The starting design is a 68-residue minibinder against a WLM domain-containing protein from Heyndrickxia. All structures and binding outcomes here are computed; none is measured.

Target sequence: MDKGDRGILQIREMATELLKNAGCTAHLKIKKQFPGGRLVGGKYHPHTDTITLYIETIRRQCELLFGSCEWFLPYATIVLAHEIGHAMDENLPLLSAAFEESGHLPEKQALALTIEQNAWDFAGQLIPVHLEPLFQKIMDESLSAYRQPVMAGAY

Starting design: MTIEEKREKLKDLIDDEIEELIDEEFKKMGKDPDSGLFDNDEVELNRLWHKYYDKAVENHKDLIALVQ

Predicted structure:
């Protein structure tokens, strides 16, 4: 079994346990990366109730943020917990619709921040206590762009 | 191949098609994949996923009917 297969097996075992502990019935899909080299580590798809993890993107993010891949499995756990937070957010459909209908950039940014904050709040309830420092670092980095003033066309 | 297996492969095909369409949309918007540690367009990803999912389902409606 090569190194990649062992890593995927560890991810599936972790994900089975985390989904069960959260009471989340979303389907899990594992892919290597999002097209175009985009740094998307995970995504929740409301229409199909599916969480996708992009394993090579997760490795890349872990390396960029922590300087090594030694924290790969804890990092992937936190990414999955965040996507579970989206899957379990009963307000996601209403907030997403409001985001789509808004023509006002500050309002869209506030809605996007709310959606992401809801997911991170739920994820924090799932994370083992010993992972709290990693969780805080990843969450703060993820939220930092949503907290910036609206500029450069980004949300 | 069972009917359930055919359904699952069709879902995978649709998902892959949607991801490529989203990447193409981001290219048109000028979004640089190297601009940050995280792609912080997750809300936009959800919007685009919703948009292209409806299109993809309509484009494959005959195949979807065949695997009912």
């Amino acid at each position: 079994m090569d190194k990649g297969d062992r890593g995927i097996l560890q991810i599936r075992e972790m994900a089975t346990e985390l989904l069960k502990n959260a009471g989340c019935t979303a389907h899990l899909k594992i892919k290597k990366q999002f097209p175009g080299g985009r740094l998307v580590g995970g995504k929740y798809h409301p229409h199909t109730d599916t969480i996708t993890l992009y394993i090579e993107t997760i490795r890349r993010q872990c390396e960029l943020l922590f300087g090594s891949c030694e924290w790969f499995l804890p990092y992937a756990t936190i990414v999955l917990a965040h996507e579970i937070g989206h899957a379990m957010d009963e307000n996601l459909p209403l907030l997403s619709a409001a985001f789509e209908e808004s023509g006002h950039l500050p309002e869209k940014q506030a809605l996007a921040l709310t959606i992401e904050q809801n997911a991170w709040d739920f994820a924090g309830q799932l994370i083992p206590v010993h992972l709290e420092p990693l969780f805080q670092k990843i969450m703060d980095e993820s939220l930092s762009a949503y907290r910036q003033p609206v500029m450069a066309g980004a949300y | 191949m069972t009917i359930e297996e055919k359904r699952e492969k069709l879902k995978d095909l649709i998902d892959d098609e949607i991801e490529e369409l989203i990447d193409e949309e981001f290219k048109k918007m000028g979004k640089d994949p190297d601009s940050g540690l995280f792609d912080n367009d997750e809300v936009e990803l959800n919007r685009l996923w919703h948009k292209y999912y409806d299109k993809a389902v309509e484009n494959h409606k005959d195949l979807i009917a065949l695997v009912q």

The binder meets the target with two helices and the loop between them. On helix 1, acidic D12, D15, D16, E19 and D23 form salt bridges along the target's K29, K31, R38 and K43. In the loop, L37 rests on target L64 and L65, and F38 lies against target E141 and S142. Helix 2 sets V43 against target F99, A112 and I115, and W49 against target K43 and H45. This design is the first running best, and only a candidate that scores above the running best has its edits carried forward.

## Candidate 1: E19K/E44P

Binder E19 pairs with target K31 and K43 and hydrogen-bonds to target Y54, while E44 only grazes target F99. The candidate is predicted to bind far worse and has no reliable pose. Lysine facing lysines and proline within a helix are both plausible causes.

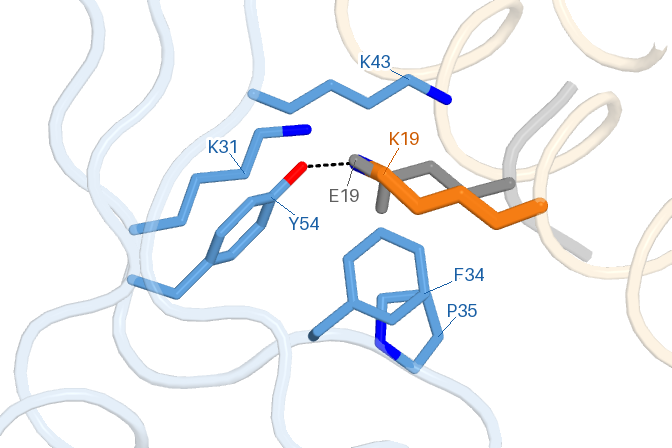
E19K near target K31, K43 and Y54, with the old side chain gray, the new one orange and target residues blue. Throughout, dashed lines are the polar contacts of just the one model drawn; the text counts only contacts that most of the models share.

## Candidate 2: F38W/E42M

Loop residue F38 contacts target Q61, Y75, E141 and S142, and E42 on helix 2 sits near the target's like-charged E83 and E116. Predicted affinity is lower. The binder's placement is uncertain, but the larger ring may cost more than any relief of charge repulsion gains.

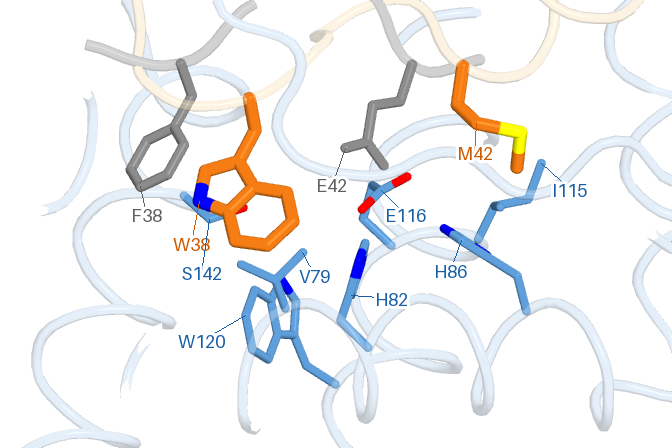
F38W/E42M with target H86, E116 and S142.

## Candidate 3: F26L/E44L

F26 on helix 1 leans on target R38, and binder E44 is at the margin of the interface. The pair scores below the running best. No dependable pose emerges, leaving the loss unexplained.

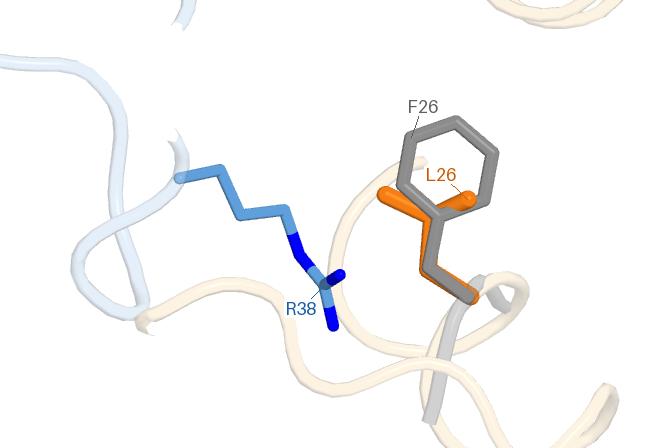
F26L beside target R38, overlaid on the earlier design's pose.

## Candidate 4: V43Q/H50N

On helix 2, V43 sits against target F99, A112 and I115, and H50 against target H47. This candidate is predicted to bind better and becomes the running best. Q43 keeps the valine's contacts and adds a hydrogen bond to target S96, while N50 makes only light contact. The new bond may help, though neither edit is tested alone.

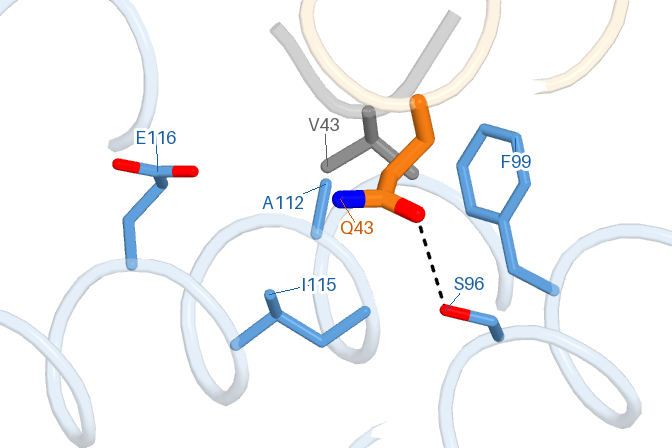
V43Q among target S96, F99, A112 and I115.

## Candidate 5: E20W/D23W/F38W/Q43Y

Binder E20 and D23 touch target P35, and D23 also pairs with target R38. F38 lies against target E141 and S142, and Q43 bonds to target S96. Predicted affinity is far lower, with no clear binding mode. The bulky aromatics may crowd the interface, besides removing a salt bridge.

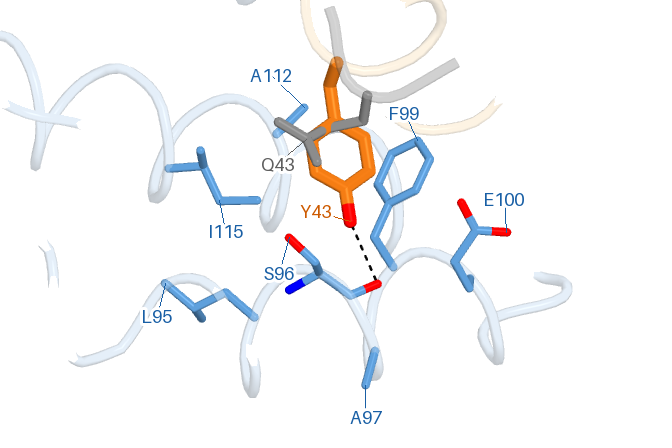
Q43Y with target S96, F99, A112 and I115.

## Candidate 6: D15E/E19K/K31A/R47V

Binder D15 and E19 pair with target K29 and K31, respectively. The binder's own K31 makes a backbone hydrogen bond to target R38, and R47 brushes target E100. The candidate scores far below the running best and cannot be placed reliably. As in candidate 1, charge reversal at position 19 is a likely contributor.

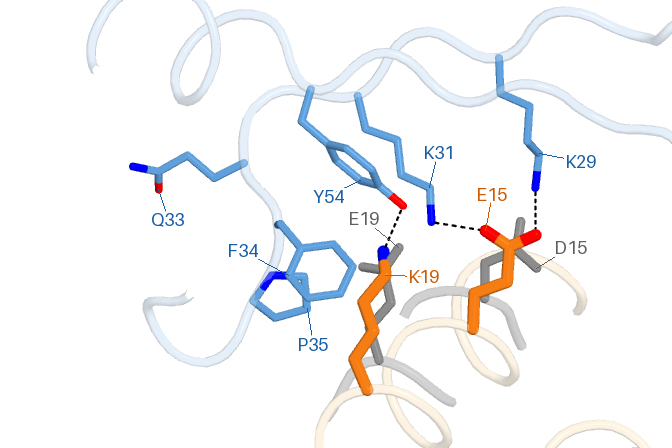
E19K and D15E near target K29, K31 and Y54.

## Candidate 7: P33L

Loop residue P33 rests on target R38. With leucine here, the design is predicted to bind worse. L33 finds no lasting contact, and target R38 pairs with binder D39 and D41 in place of D23. Proline's rigidity probably helps shape the loop around this arginine.

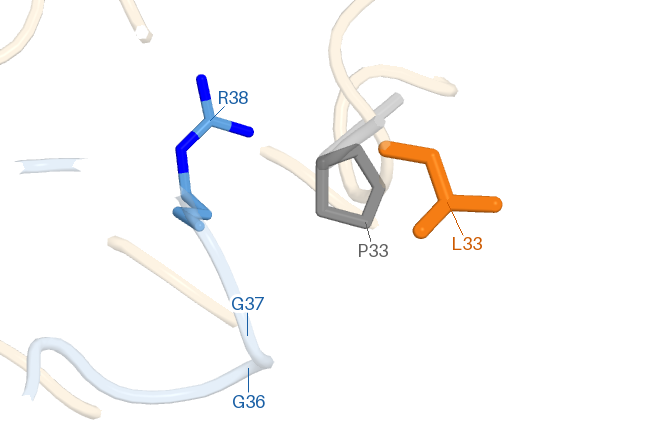
P33L beside target G36, G37 and R38.

## Candidate 8: E19Q/N40I/E42I/W49L

Binder E19 and E42 form salt bridges with target K31 and K43, respectively. N40 touches target A145 and Y146, and W49 touches target H45. Predicted affinity is much lower, and the pose is unresolved. Losing the charge pairs could account for this, but the edits cannot be separated.

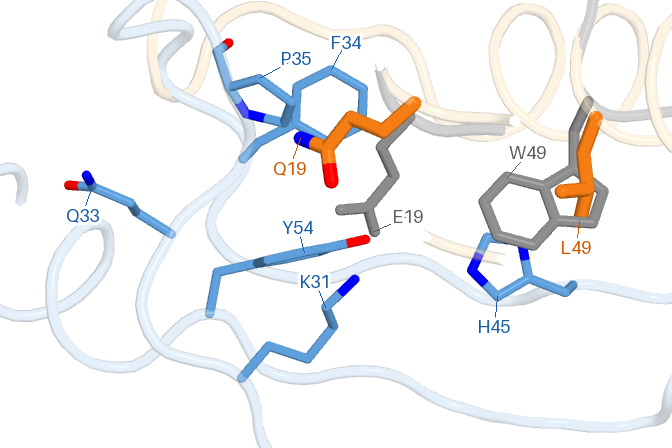
E19Q and W49L near target K31, H45 and Y54, overlaid on the earlier design's pose.

## Candidate 9: E20Q/F26L

On helix 1, E20 contacts target P35 and F26 contacts target R38. Predicted affinity is about unchanged, so the running best stands. L26 still lies against the arginine, while Q20 only skims the proline. Neither the charge at 20 nor the ring at 26 appears essential.

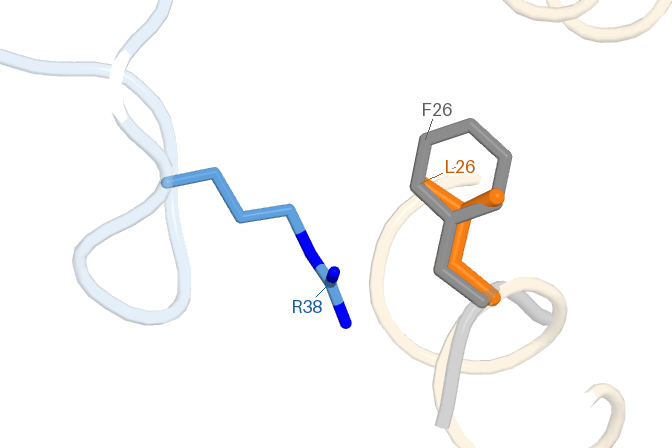
F26L next to target R38.

## Candidate 10: E19D/L37I/N40G/R47V

Binder E19 engages target K31 and Y54, and L37 rests on target L64, L65 and E141. N40 meets target A145 and Y146, and R47 scarcely reaches target E100. The candidate scores above the running best and replaces it.

D19 pairs with target K43 as well as K31 and keeps the bond to target Y54. I37 lies against target Q61, L64 and L65, G40 makes little contact, and V47 settles on target F99 and E100. The shorter acid may fit better between the lysines, and valine may suit the aromatic surface, but no edit can be credited alone.

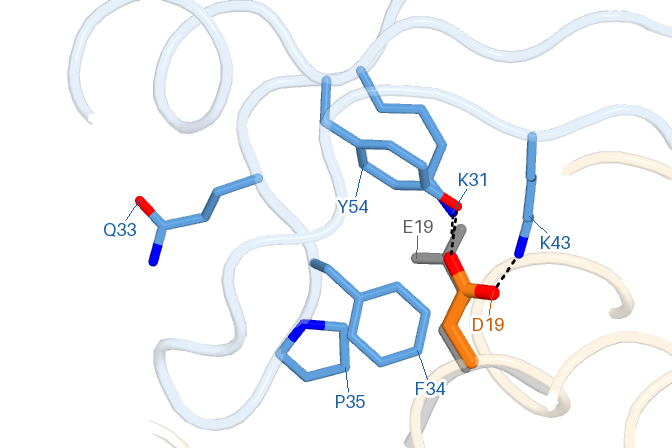
E19D with target K31, K43 and Y54.

## Candidate 11: D32G/D41A/L45K/V47F

Loop residues D32 and D41 hardly touch the target. On helix 2, L45 nestles against target F34, V40 and K43, and V47 against target F99 and E100. The candidate is predicted to bind worse. G32 gains a backbone bond to target R38, but K45 gives up most of the leucine's packing and F47 loses target F99. Reduced hydrophobic contact is the likely cost.

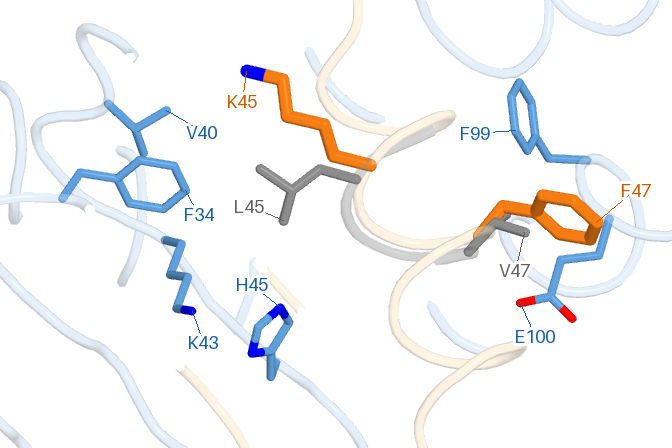
L45K and V47F near target F34, V40, F99 and E100.

## Candidate 12: D16E/E20K/E42S/Q43M

Binder D16 pairs with target K31, and E20 touches target P35. E42 hydrogen-bonds to target H86, and Q43 to target E116. Predicted affinity is far lower. E16 keeps its salt bridge and S42 bonds to target E116 and Y146, but the bond to target H86 is gone, and M43 loses target A112 and E116. K20 also brings positive charge toward a basic region. These changes may add up, although none clearly explains so large a drop.

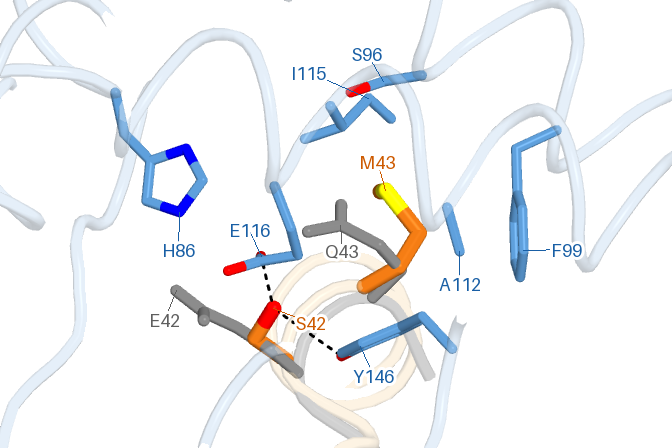
Q43M and E42S with target H86, F99, E116 and Y146.

## Candidate 13: D15E/D19T

Both binder aspartates pair with target K31, and D19 also engages target K43, F34, P35 and Y54. The candidate scores far below the running best. E15 retains its salt bridge, whereas T19 touches only target P35, and binder E20, I22 and D23 lose their packing against target F34 and P35. This suggests that an acid at 19 anchors this stretch of helix 1.

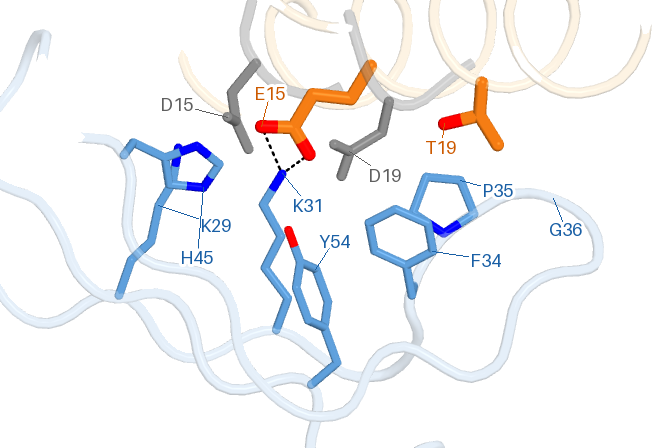
D19T and D15E near target K31, P35 and Y54.

## Candidate 14: E20G/D23T

Binder E20 and D23 rest on target P35, with D23 also forming a salt bridge to target R38. The pair is predicted to bind much worse. T23 bonds to the proline's backbone, G20 makes little contact, and target R38 turns to binder D39 and D41, as in candidate 7. The lost salt bridge may matter, and glycine may also destabilize the helix.

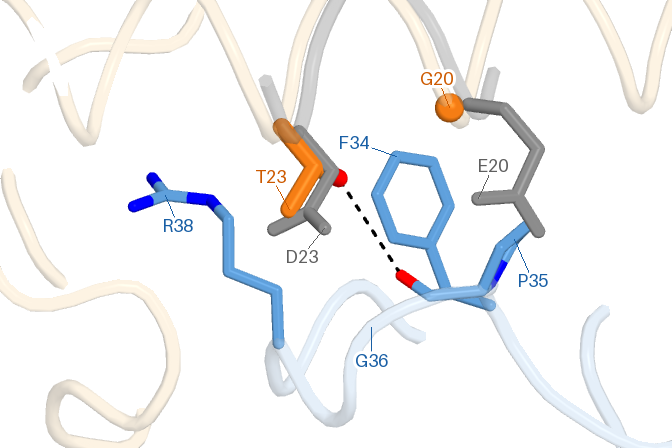
D23T and E20G beside target P35 and R38.

## Candidate 15: F38L/Q43K

Binder F38 lies against target E141 and S142, while Q43 contacts target F99, A112 and I115 and bonds to target E116. Predicted affinity is far lower, with no trustworthy pose. Removing the ring or placing a charge on a largely nonpolar patch could be responsible.

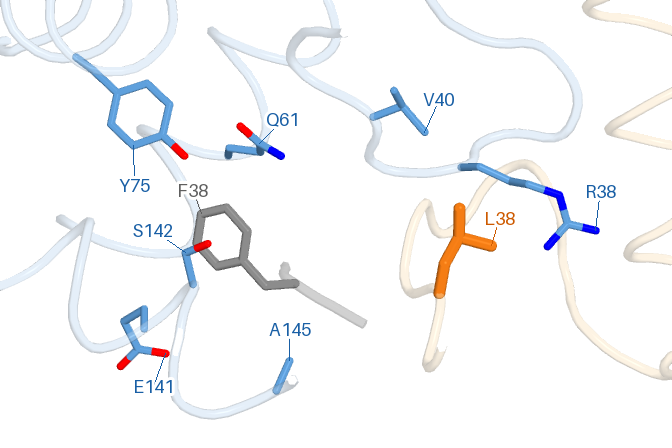
F38L near target Y75, E141 and S142, overlaid on the earlier design's pose.

## Candidate 16: E44L

E44 on helix 2 makes only glancing contact with target F99 and K108. Predicted affinity is higher with leucine, and the edit is carried forward. L44 rests on target Y155, and binder K31 gains a hydrogen bond to the backbone of target A154. Leucine probably gives the target's C-terminal tyrosine a nonpolar surface to settle on. The same edit was part of candidate 3, so its effect may depend on the surrounding sequence.

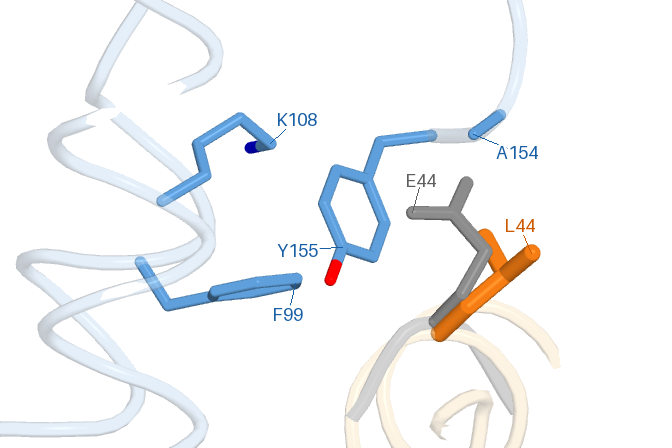
E44L with target F99, K108, A154 and Y155.

## Candidate 17: K31R

In the binder's loop, K31 hydrogen-bonds to target R38 and A154. The arginine variant scores below the running best. R31 preserves these bonds and adds packing against target A154, so the contacts do not explain the loss.

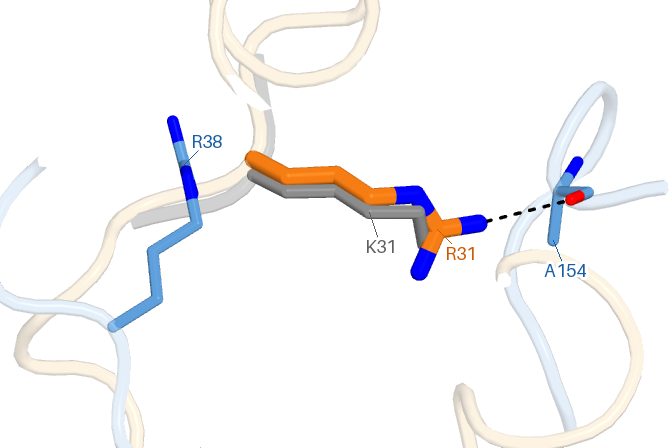
Binder edit K31R near target R38 and A154.

## Candidate 18: Q43V/W49Q

Binder Q43 sits on target F99, A112 and I115 and bonds to target E116, while W49 both touches and bonds to target H45. The candidate is predicted to bind better and becomes the running best.

The restored V43 packs against the same patch. Q49 stays in contact with target H45 and hydrogen-bonds to target K43 and the backbone of target Y44. Glutamine may suit this strand's polar groups better than tryptophan does, though its effect is not isolated. A hydrogen bond from position 43 appears dispensable.

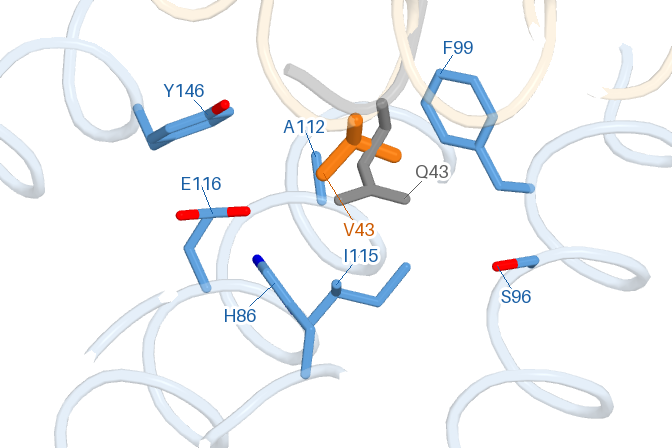
Q43V among target F99, A112, I115 and E116.

## Candidate 19: G36H/V43W

Loop residue G36 grazes target L39, and V43 sits against target F99, A112, I115 and E116. The candidate is predicted to bind far worse. H36 makes no stable contact, W43 extends to target L92 and S96, and binder K31 loses its bond to target A154. Tryptophan may be too large despite its wider reach, or the loop may need glycine's flexibility.

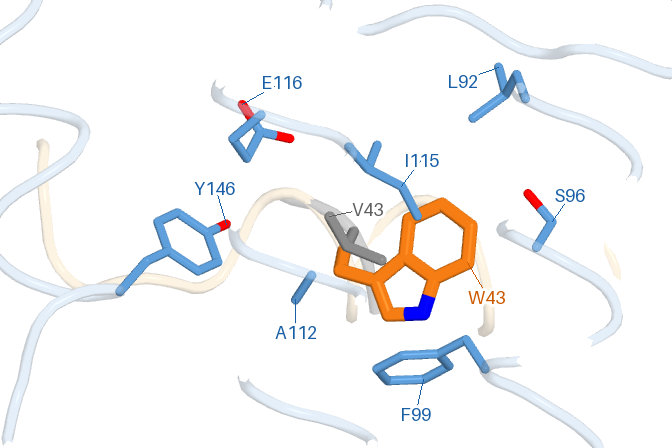
V43W with target L92, S96, F99 and I115.

## The final design

The overall best is candidate 18, which differs from the start by E19D/L37I/N40G/E44L/R47V/W49Q/H50N. It is predicted to bind far better than the starting design, and its interface is modelled with confidence.

Final sequence: MTIEEKREKLKDLIDDEIDELIDEEFKKMGKDPDSGIFDGDEVLLNVLQNKYYDKAVENHKDLIALVQ

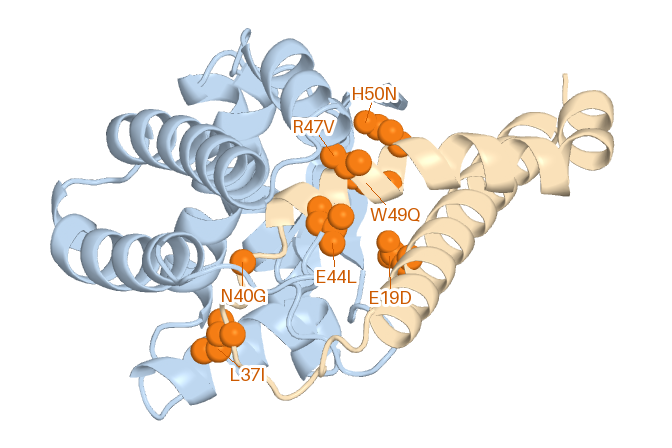
The final complex, with the target pale blue, the binder pale orange and side chains that differ from the start as orange spheres.

## What the target wants from a binder

The predictions favor an acidic face on helix 1, at positions 12, 15, 16, 19 and 23, opposite target K29, K31, R38 and K43. The evidence is strongest at 19: every candidate lacking an acid there scores far below the running best, although each carries other edits. In the loop, they favor proline at 33 beside target R38, an aliphatic residue at 37 against target L64 and L65, and phenylalanine at 38.

On helix 2, they favor modestly sized nonpolar side chains: valine at 43 and 47 around target F99, leucine at 44 for target Y155, and leucine at 45 for target F34 and V40. Glutamine also fits at 43. Hydrogen bonds come from E42 to target Y146, and from Q49 and N50 to the target strand spanning K43 to H45.

The predictions argue against replacing binder P33 with leucine or binder K31 with arginine. Less certainly, because the edits come in groups, they also argue against removing the acids at 19, 23 or 42, replacing F38, putting lysine at 43 or 45, and adding bulky aromatics at 43 or 47.